# Designing a minibinder for a bacterial calcineurin-like phosphoesterase

The starting design is a helical minibinder of 63 residues that rests its first two helices against a bacterial calcineurin-like phosphoesterase domain-containing protein.

Starting design: SMTEQYNAMYIEIKVAFNNGDISEKEYYELLDKLLPLLPMPEEEFQKELKALKEDLAERAARR

Target, possibly one domain of the protein: MGQAKPYILRLCLGIFLSGWIFPQDKTLYILHTNNTNGALENCYCPDHPFGSVEKRTVFISEFLNKHSNVILLDAGDIFTMTHQDFKDSLMAEAYRLLPYDAILPGDQELMMDPNEINRLFDTMGIHVVATNITVAGIESLLVSHIVERDGLKIAILGIMDPYAVKYYSPELINHIQLEDPIVAVKKTMKKLTDQVDIFVLLTHQGADLDFEMAEKIDGLHLIVGSHSQSAIEKPEEVNGTLIVQAGKEGYYVGIAELIIKGKEVVGKTGRIDTMRLDMPDNPSVMNMIHEYEKKTGRINHQKLKLKAKK

Predicted starting complex, target first:
Amino acid sequence: MGQAKPYILRLCLGIFLSGWIFPQDKTLYILHTNNTNGALENCYCPDHPFGSVEKRTVFISEFLNKHSNVILLDAGDIFTMTHQDFKDSLMAEAYRLLPYDAILPGDQELMMDPNEINRLFDTMGIHVVATNITVAGIESLLVSHIVERDGLKIAILGIMDPYAVKYYSPELINHIQLEDPIVAVKKTMKKLTDQVDIFVLLTHQGADLDFEMAEKIDGLHLIVGSHSQSAIEKPEEVNGTLIVQAGKEGYYVGIAELIIKGKEVVGKTGRIDTMRLDMPDNPSVMNMIHEYEKKTGRINHQKLKLKAKK
Amino acid sequence: SMTEQYNAMYIEIKVAFNNGDISEKEYYELLDKLLPLLPMPEEEFQKELKALKEDLAERAARR
């Protein structure tokens, strides 16, 4: 009878410790897009047989139904290069259909009048991160955004290349203040280092500068790039940072996978998945495409050829 | 205005780059040619803008 209490206590401790001896690696998914360039759909051209947002919205919804611990990001150049107000308004409505956790403004966003881009950002209802940029008249830009997934805290930062901004007209530059991207990122990471487990950086500078930045900044887990419109099919690590980019015009959704043990990233992989023309269409996005066609009189001749009598 | 034409030319260069008609190196080379135009007197601006449009078209045709 004097041995029963110690035996029961040791058994309870053994069961508790045994449960902790079988660690379960977890996957954090970062779905990423960039350089959509206002493409609600694409041309149905034989040499570019890709969908865009009409496929993306279904693809991501299905992914979210199958997986937990998902973060969705966009690295900018969302809107049309030519600043087509009506099409850009429809794209903002289309982005509202997706649970984006954060976006970075690109060239195509920063070159808009602040009142116009504020209206589009309000329509999307998405957090906008710009760690090294202040724009007069745009108060919604966050230095960083923190997301929590299954007890992990992830910081989302975002930078724009100051070299690209110098080519803007003086009227645009007068509204923009820039800090050196490396200085801004390191400063922000230092402030957050005891608050977060994972650092993700959105960039609008091109893949070559992403490589160089990763070499200069310790403690980044992922760079989600844009501007160069690179389709990085087999992403590689540079100085412990995985570098990804998902091409252009909605052709792809990028999928980065961070393998987590406890709170530590122990592995990183990535791929891009093609938005195939045979994938399902989102009916709401198809209605937006129809409204665009009605307003502009534009006709997708290649799409009509593919669908003719067949 | 000269500013509107500057911005329109910037957009033309970016469209050519995004479509793959020019390389990233050519994109920045053309932007470097664009940058000094806006301070110029209008007559010089128009001459240099025309030359820049021709340069873009020539580079795009060679791809």
């Amino acid at each position: 009878m004097g041995q029963a209490k110690p035996y029961i206590l040791r058994l309870c401790l053994g069961i508790f410790l045994s449960g902790w001896i079988f660690p379960q690696d977890k996957t954090l998914y970062i779905l990423h897009t960039n350089n959509t360039n206002g493409a609600l759909e694409n041309c149905y051209c034989p040499d570019h047989p890709f969908g865009s947002v009409e496929k993306r919205t279904v693809f991501i919804s299905e992914f979210l139904n199958k997986h937990s611990n998902v973060i969705l990001l966009d690295a900018g150049d969302i809107f049309t290069m030519t600043h087509q107000d009506f099409k850009d308004s429809l794209m903002a409505e289309a982005y509202r259909l997706l649970p984006y956790d954060a976006i970075l403004p690109g060239d195509q966003e920063l070159m808009m009048d602040p009142n116009e881009i504020n209206r589009l950002f309000d329509t999307m209802g998405i957090h906008v991160v710009a760690t090294n940029i202040t724009v007069a008249g745009i108060e919604s830009l966050l230095v960083s955004h923190i997301v929590e997934r299954d007890g992990l805290k992830i910081a989302i930062l975002g930078i724009m290349d100051p070299y690209a901004v110098k080519y803007y007209s003086p009227e645009l530059i007068n509204h923009i203040q820039l800090e050196d991207p490396i200085v801004a990122v390191k400063k922000t990471m230092k402030k957050l280092t005891d608050q977060v487990d994972i650092f993700v950086l959105l960039t609008h500078q091109g893949a070559d500068l992403d490589f160089e930045m990763a070499e200069k900044i310790d403690g980044l887990h992922l760079i989600v790039g844009s501007h160069s419109q690179s389709a990085i099919e087999k992403p590689e690590e540079v100085n412990g940072t995985l570098i990804v980019q998902a091409g252009k015009e909605g052709y792809y959704v990028g999928i980065a996978e961070l393998i987590i043990k406890g709170k530590e990233v122990v592995g990183k992989t990535g791929r891009i998945d093609t938005m195939r023309l045979d994938m399902p269409d989102n009916p709401s996005v198809m209605n937006m495409i129809h409204e665009y066609e009605k307003k502009t009189g534009r006709i997708n001749h290649q799409k009509l050829k593919l669908k003719a009598k067949k | 205005s000269m500013t509107e034409q500057y911005n329109a030319m910037y957009i033309e260069i970016k469209v050519a780059f995004n479509n793959g008609d020019i390389s990233e190196k050519e994109y920045y080379e053309l932007l470097d040619k664009l940058l000094p135009l806006l301070p110029m007197p209008e007559e010089e601006f128009q001459k240099e803008l025309k030359a820049l449009k021709e340069d873009l078209a020539e580079r795009a045709a060679r791809r």

Binder helix 1 lays Y10, I11 and V15 against target M111, T82 and M81, respectively, while its K14 and N18 make polar contacts. Helix 2 gathers Y28, L31, D32 and L35 around target Y167.

All structures and binding changes here are computed predictions, not experimental observations. Each mutant is made from and compared with the incumbent, the best design so far.

## 1. E4K

Binder E4, on helix 1, has no lasting target contact. What does reversing its charge do?

Prediction: The mutation is expected to be harmless, and the incumbent stays. Lysine finds no partner either, which probably explains the indifference.

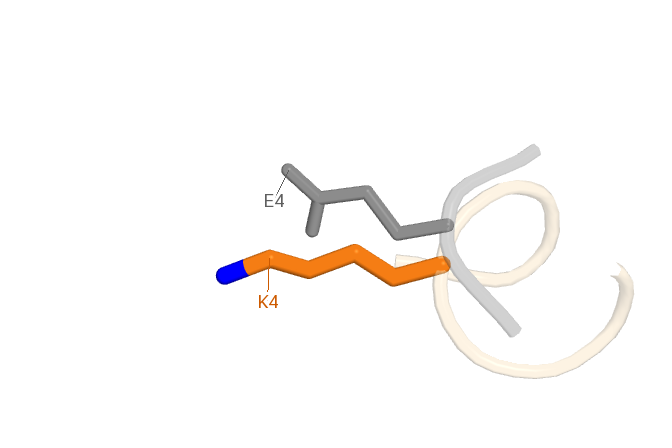
E4K, with the old side chain gray and the new one orange; target residues, blue in other close-ups, are too distant to appear. In every panel, a dashed line is a polar contact in that particular model; only those that persist from model to model count as bonds in the text.

## 2. Y6D

Binder Y6 hydrogen-bonds to the backbone of target Y167 and rests against target S169. How does aspartate compare?

Prediction: Predicted affinity decreases sharply. Both contacts vanish, probably because aspartate is too short, and new hydrogen bonds elsewhere do not compensate.

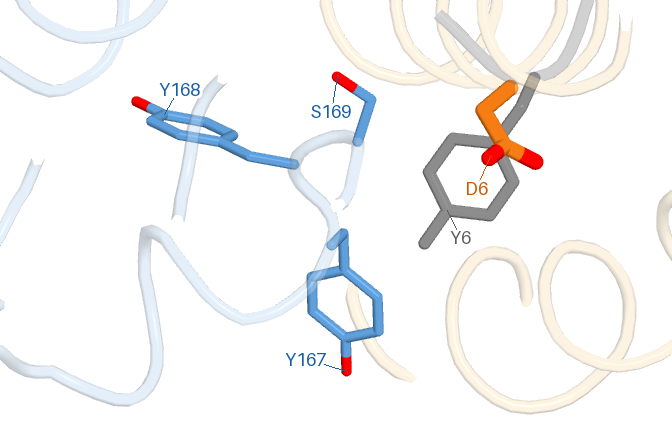
Y6D beside target Y167, Y168 and S169.

## 3. V15A, F17L, L35Q

Binder V15 meets target M81, binder F17 grazes target H227 and S228, and binder L35 leans on target Y167. What happens when all three change?

Prediction: The combination is expected to hurt badly. Positions 15 and 35 keep their partners, binder L17 grazes target Q229, and binder Q35 hydrogen-bonds to the backbone of target K166. Reduced hydrophobic surface may be responsible, but no single mutation can be blamed.

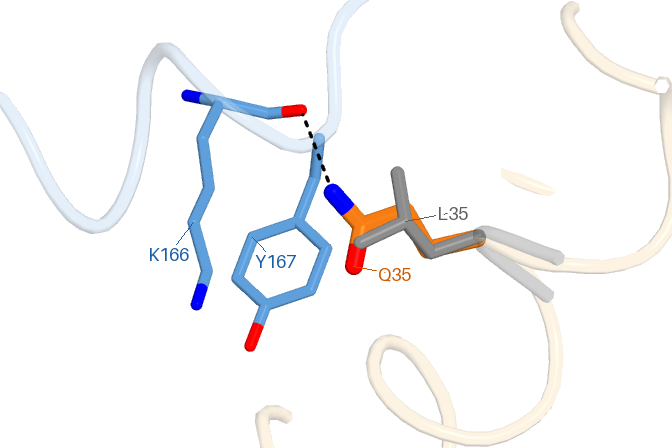
L35Q beside target K166 and Y167.

## 4. L35I

What if only binder L35, lying against target Y167, changes to its isomer?

Prediction: Isoleucine is predicted to destabilize the complex. The contact persists and so offers no explanation, though branching near the backbone may suit the helix less well.

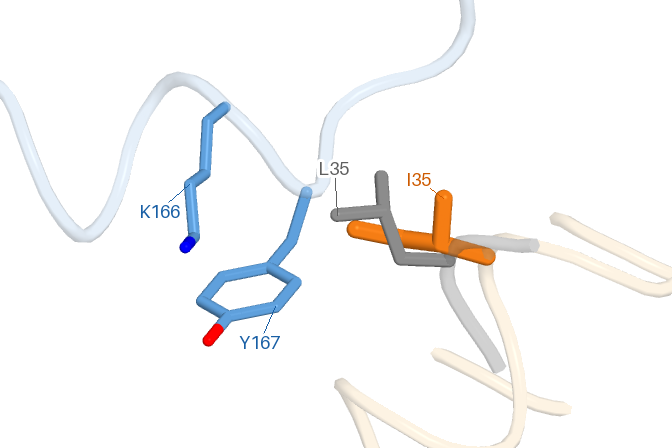
L35I beside target K166 and Y167.

## 5. N7T, N19R

On helix 1, binder N7 brushes target S169, and binder N19 brushes target K248 and E249. What follows from replacing both?

Prediction: Predicted affinity increases, and this mutant becomes the incumbent. Threonine lightly touches target M111 and S169, arginine skims target K248, and binder I11 gains contact with target M81. These small shifts do not reveal which mutation matters.

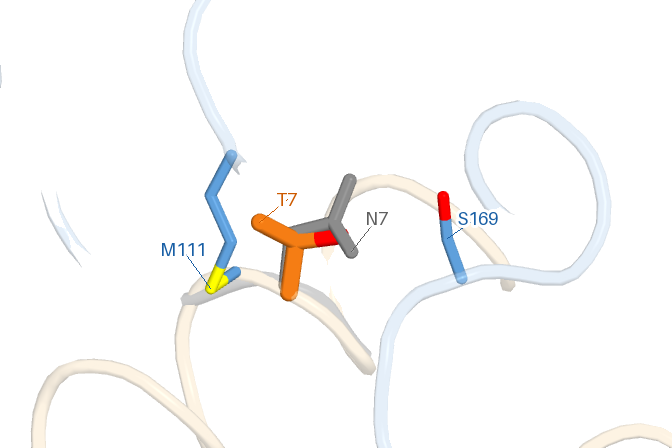
N7T beside target M111 and S169.

## 6. Y27F

Binder Y27, on helix 2, sits against target H227. What does removing its hydroxyl do?

Prediction: The mutation is predicted to be helpful and is carried forward. The ring now only grazes target H227, the binder R19 backbone hydrogen-bonds to target K248, and binder K14 loses its salt bridge to target D107. The contacts give no clear reason; perhaps the hydroxyl is costly to bury.

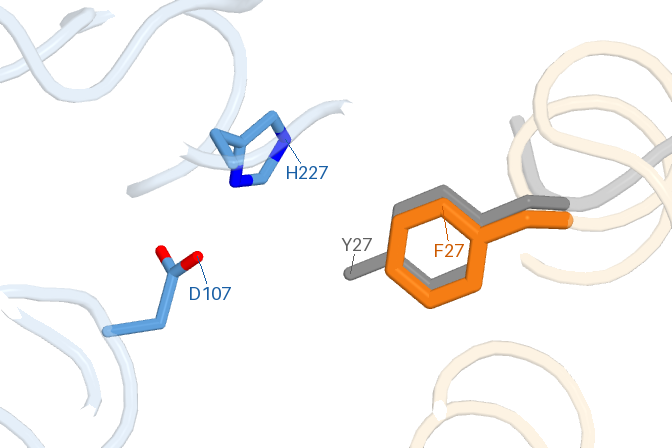
Y27F beside target D107 and H227.

## 7. N18Y

Binder N18 hydrogen-bonds to target Q108 and, through its backbone, to target Q229 and K248. How does tyrosine fare here?

Prediction: It is predicted to be very harmful. Tyrosine hydrogen-bonds to target N35, D77 and H227, but the bond to target Q108 goes, and binder Y10, I11 and K14 all lose target M81. The bulky ring probably makes its contacts at its neighbors' expense.

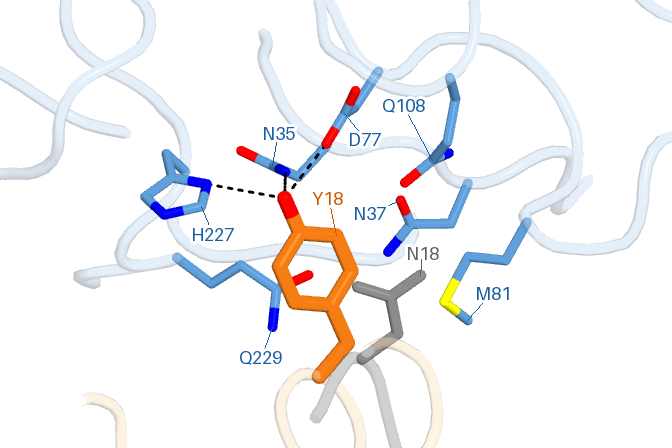
N18Y among target N35, D77, M81, Q108 and H227.

## 8. E24F, P39D, K47R

Binder E24, on helix 2, touches target S228, while binder P39 and K47 have no lasting target contact. What do these three mutations do?

Prediction: Together they are predicted to stabilize the complex, and all enter the incumbent. Phenylalanine covers target G206, H227 and S228, replacing a negative charge that lies near target D208 in the starting design. As the only new residue touching the target, it is the likeliest cause, though it is not tested alone.

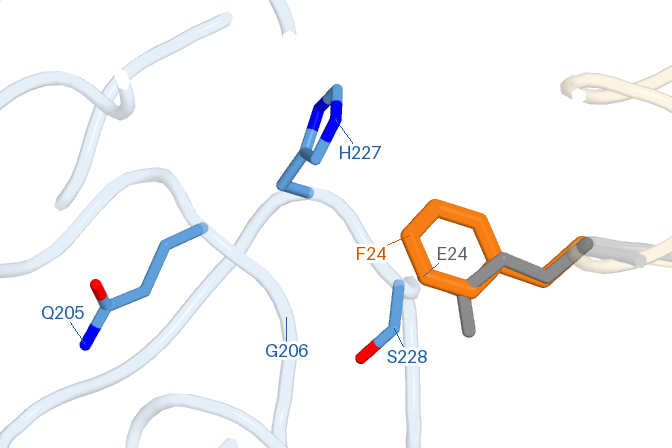
E24F beside target Q205, G206, H227 and S228.

## 9. Y10L

Binder Y10 now nestles among target M81, M111 and Y167. What changes with leucine?

Prediction: Predicted affinity holds about level, and tyrosine stays. Leucine contacts target Y167 and Y168, and binder K14 regains its salt bridge to target D107, possibly offsetting the lost methionine contacts.

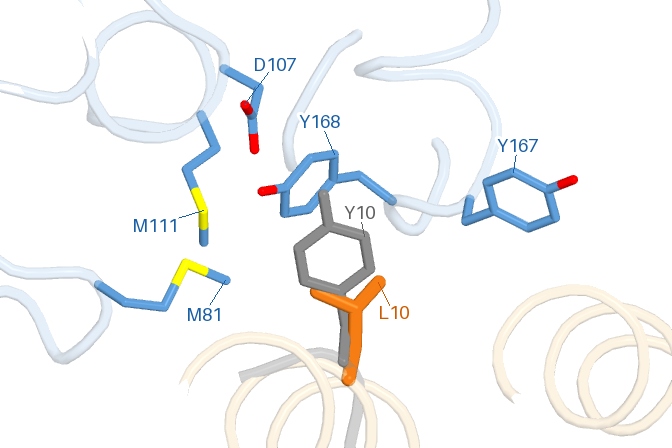
Y10L among target M81, M111, Y167 and Y168.

## 10. R19N, L37F, D39K

Binder R19 skims target K248, while binder L37 and D39, on helix 2, have no steady target partner. What comes of changing them together?

Prediction: The set is predicted to be harmless but is not adopted. Asparagine still skims target K248 and the other two remain unengaged, suggesting that these side chains contribute little.

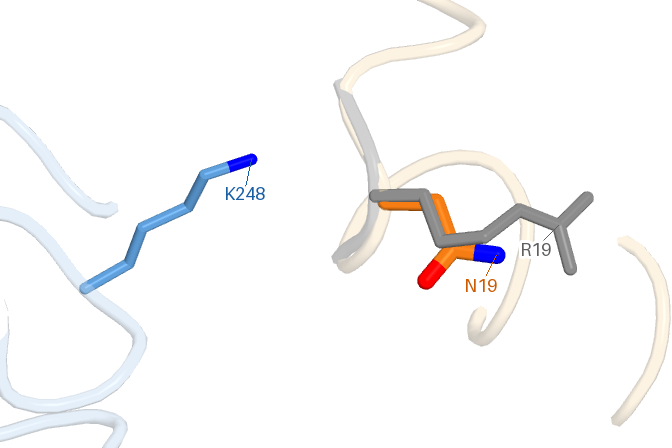
R19N beside target K248.

## 11. Y10L, V15E, F24E

Binder Y10 touches target M81, M111 and Y167, binder V15 touches target M81, and binder F24 covers target G206, H227 and S228. How do a leucine and two glutamates compare?

Prediction: They are expected to hurt. Leucine again meets target Y167 and Y168, binder E15 keeps target M81, and binder E24 keeps only target S228. Since Y10L alone is neutral, the likely cost is charge replacing nonpolar packing at position 15, 24 or both.

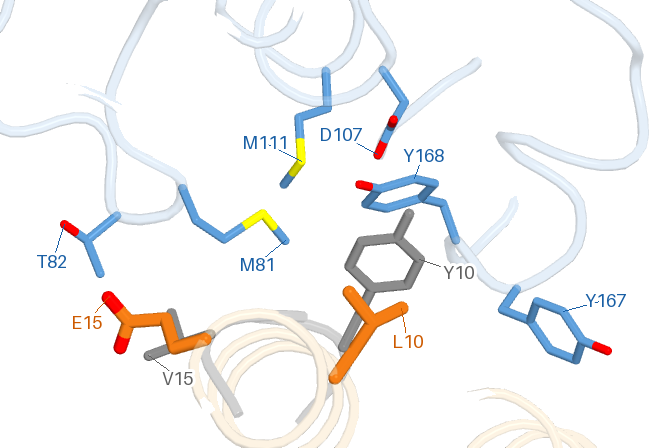
Y10L and V15E among target M81, T82, M111, Y167 and Y168.

## 12. R19K

Binder R19 makes only glancing contact with target K248. What does a different positive side chain do?

Prediction: Predicted affinity is essentially unchanged, and arginine stays. Lysine makes the same faint contact, consistent with a tolerant edge position.

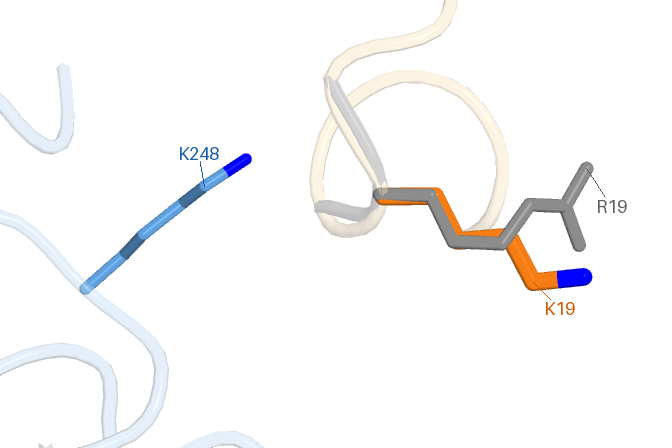
R19K beside target K248.

## 13. K14L

Binder K14 forms a salt bridge with target D77, hydrogen-bonds to target Q108 and lies along target M81. What happens with leucine?

Prediction: Predicted affinity decreases. Leucine keeps only target M81, which binder Y10 and I11 both lose. A nonpolar group probably serves this acidic, polar patch poorly.

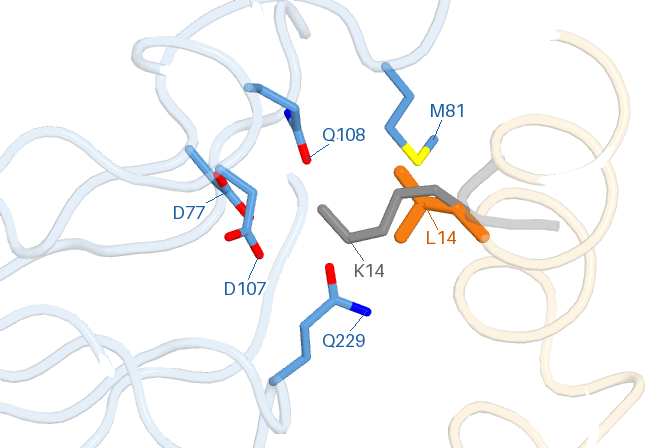
K14L among target D77, M81, D107 and Q108.

## 14. L38M

Binder L38, late in helix 2, rests on target P170. How does methionine compare?

Prediction: The swap is expected to be harmless, and the incumbent stands. Methionine reaches the same proline, so either nonpolar chain seems adequate.

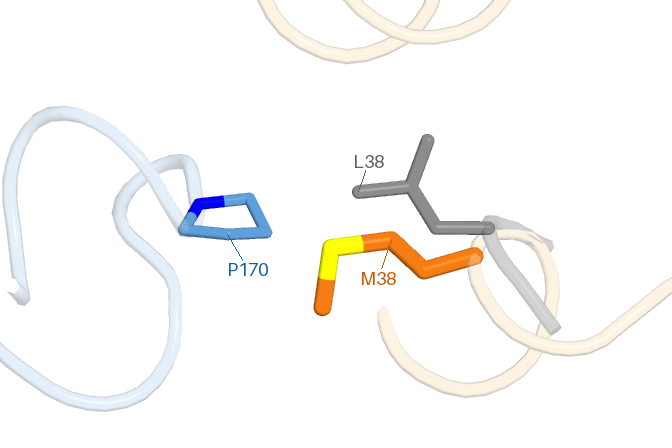
L38M beside target P170.

## 15. I11M, K14H

Binder I11 contacts target M81 and T82, while binder K14 engages target D77, M81 and Q108. What results from mutating both?

Prediction: Predicted affinity barely moves, and neither mutation is kept. Both new residues touch target M81, and histidine hydrogen-bonds to target D107. Unlike leucine, it preserves a polar link to the acidic patch, which may explain the tolerance.

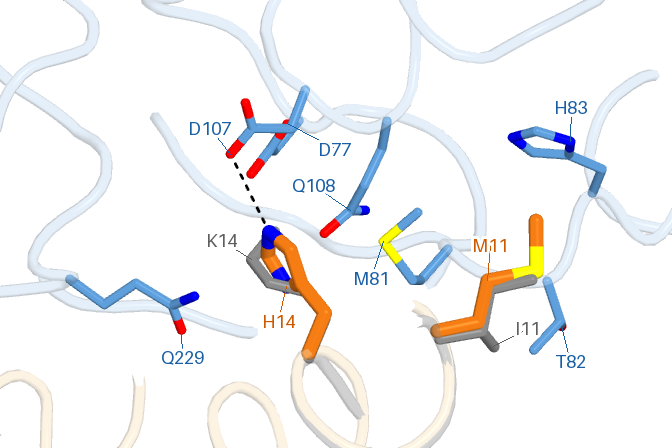
K14H and I11M among target D77, M81, T82, D107 and Q108.

## 16. L31P

Binder L31, within helix 2, presses against target Y167. What does proline do here?

Prediction: It is predicted to destabilize the complex. Proline still touches target Y167, but binder Y28 no longer does, and binder Y10 loses target M81 and M111. Lacking a backbone amide hydrogen, proline probably distorts the helix.

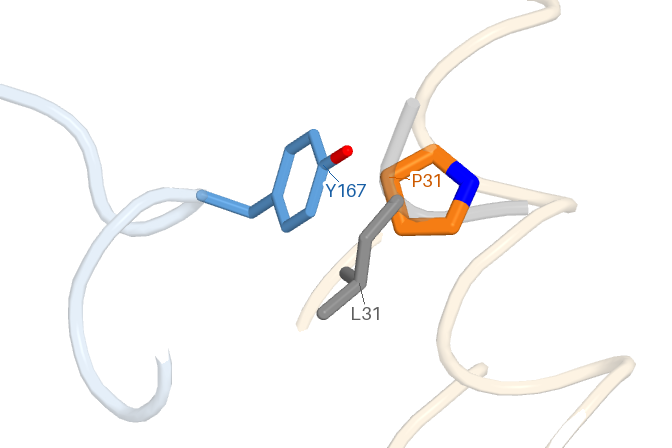
L31P beside target Y167.

## 17. R19N, F24E, F27Y

Binder R19 skims target K248, binder F24 covers target G206, H227 and S228, and binder F27 grazes target H227. What if all three revert to their starting residues?

Prediction: The reversion is predicted to be harmful. Asparagine still skims target K248, glutamate only brushes target H227 and S228, and tyrosine brushes target D107 and H227. Binder F17 also loses its packing against target S228 and Q229. Position 19 appears tolerant, so losing the two phenylalanines is the likelier cause.

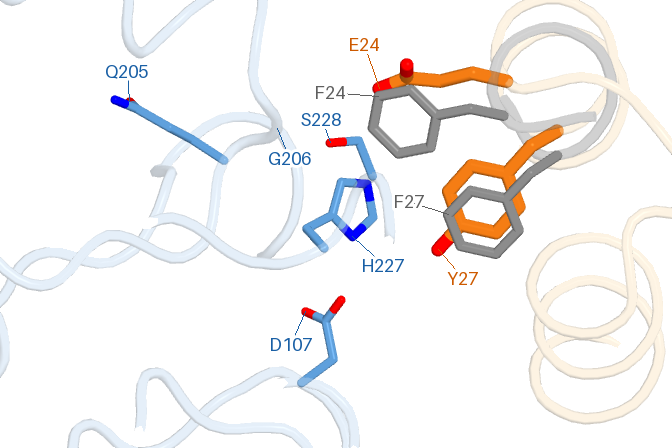
F24E and F27Y among target D107, G206, H227 and S228.

## The best design and what this target wants

The best design is mutant 8, carrying N7T, N19R, E24F, Y27F, P39D and K47R. It is predicted to bind far better than the starting design, with a confidently modelled interface.

Final design: SMTEQYTAMYIEIKVAFNRGDISFKEFYELLDKLLPLLDMPEEEFQRELKALKEDLAERAARR

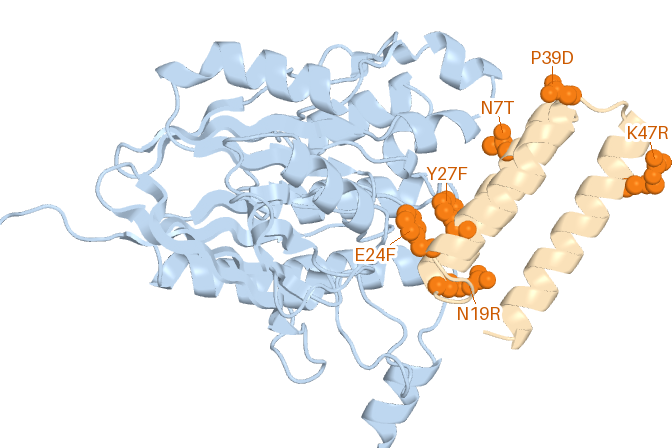
The final complex, with the target pale blue, the binder pale orange and side chains that differ from the start as orange spheres.

On binder helix 1, the predictions favor tyrosine at 6, reaching the backbone of target Y167, and nonpolar packing from 10, 11 and 15 around target M81 and Y167. They favor lysine at 14, or possibly histidine, facing the patch of target D77, D107 and Q108, with a compact asparagine at 18.

On helix 2, they favor phenylalanine at 27 and probably at 24, near target H227. Leucines at 31 and 35 flank target Y167 alongside binder Y28 and D32, which remain untested. Either leucine or methionine at 38 suits target P170, and binder positions 4, 19, 37 and 39 appear permissive.

The predictions argue against aspartate at binder position 6, leucine at 14, a bulky ring at 18, proline at 31, isoleucine at 35 and, less certainly, acidic residues at 15 and 24.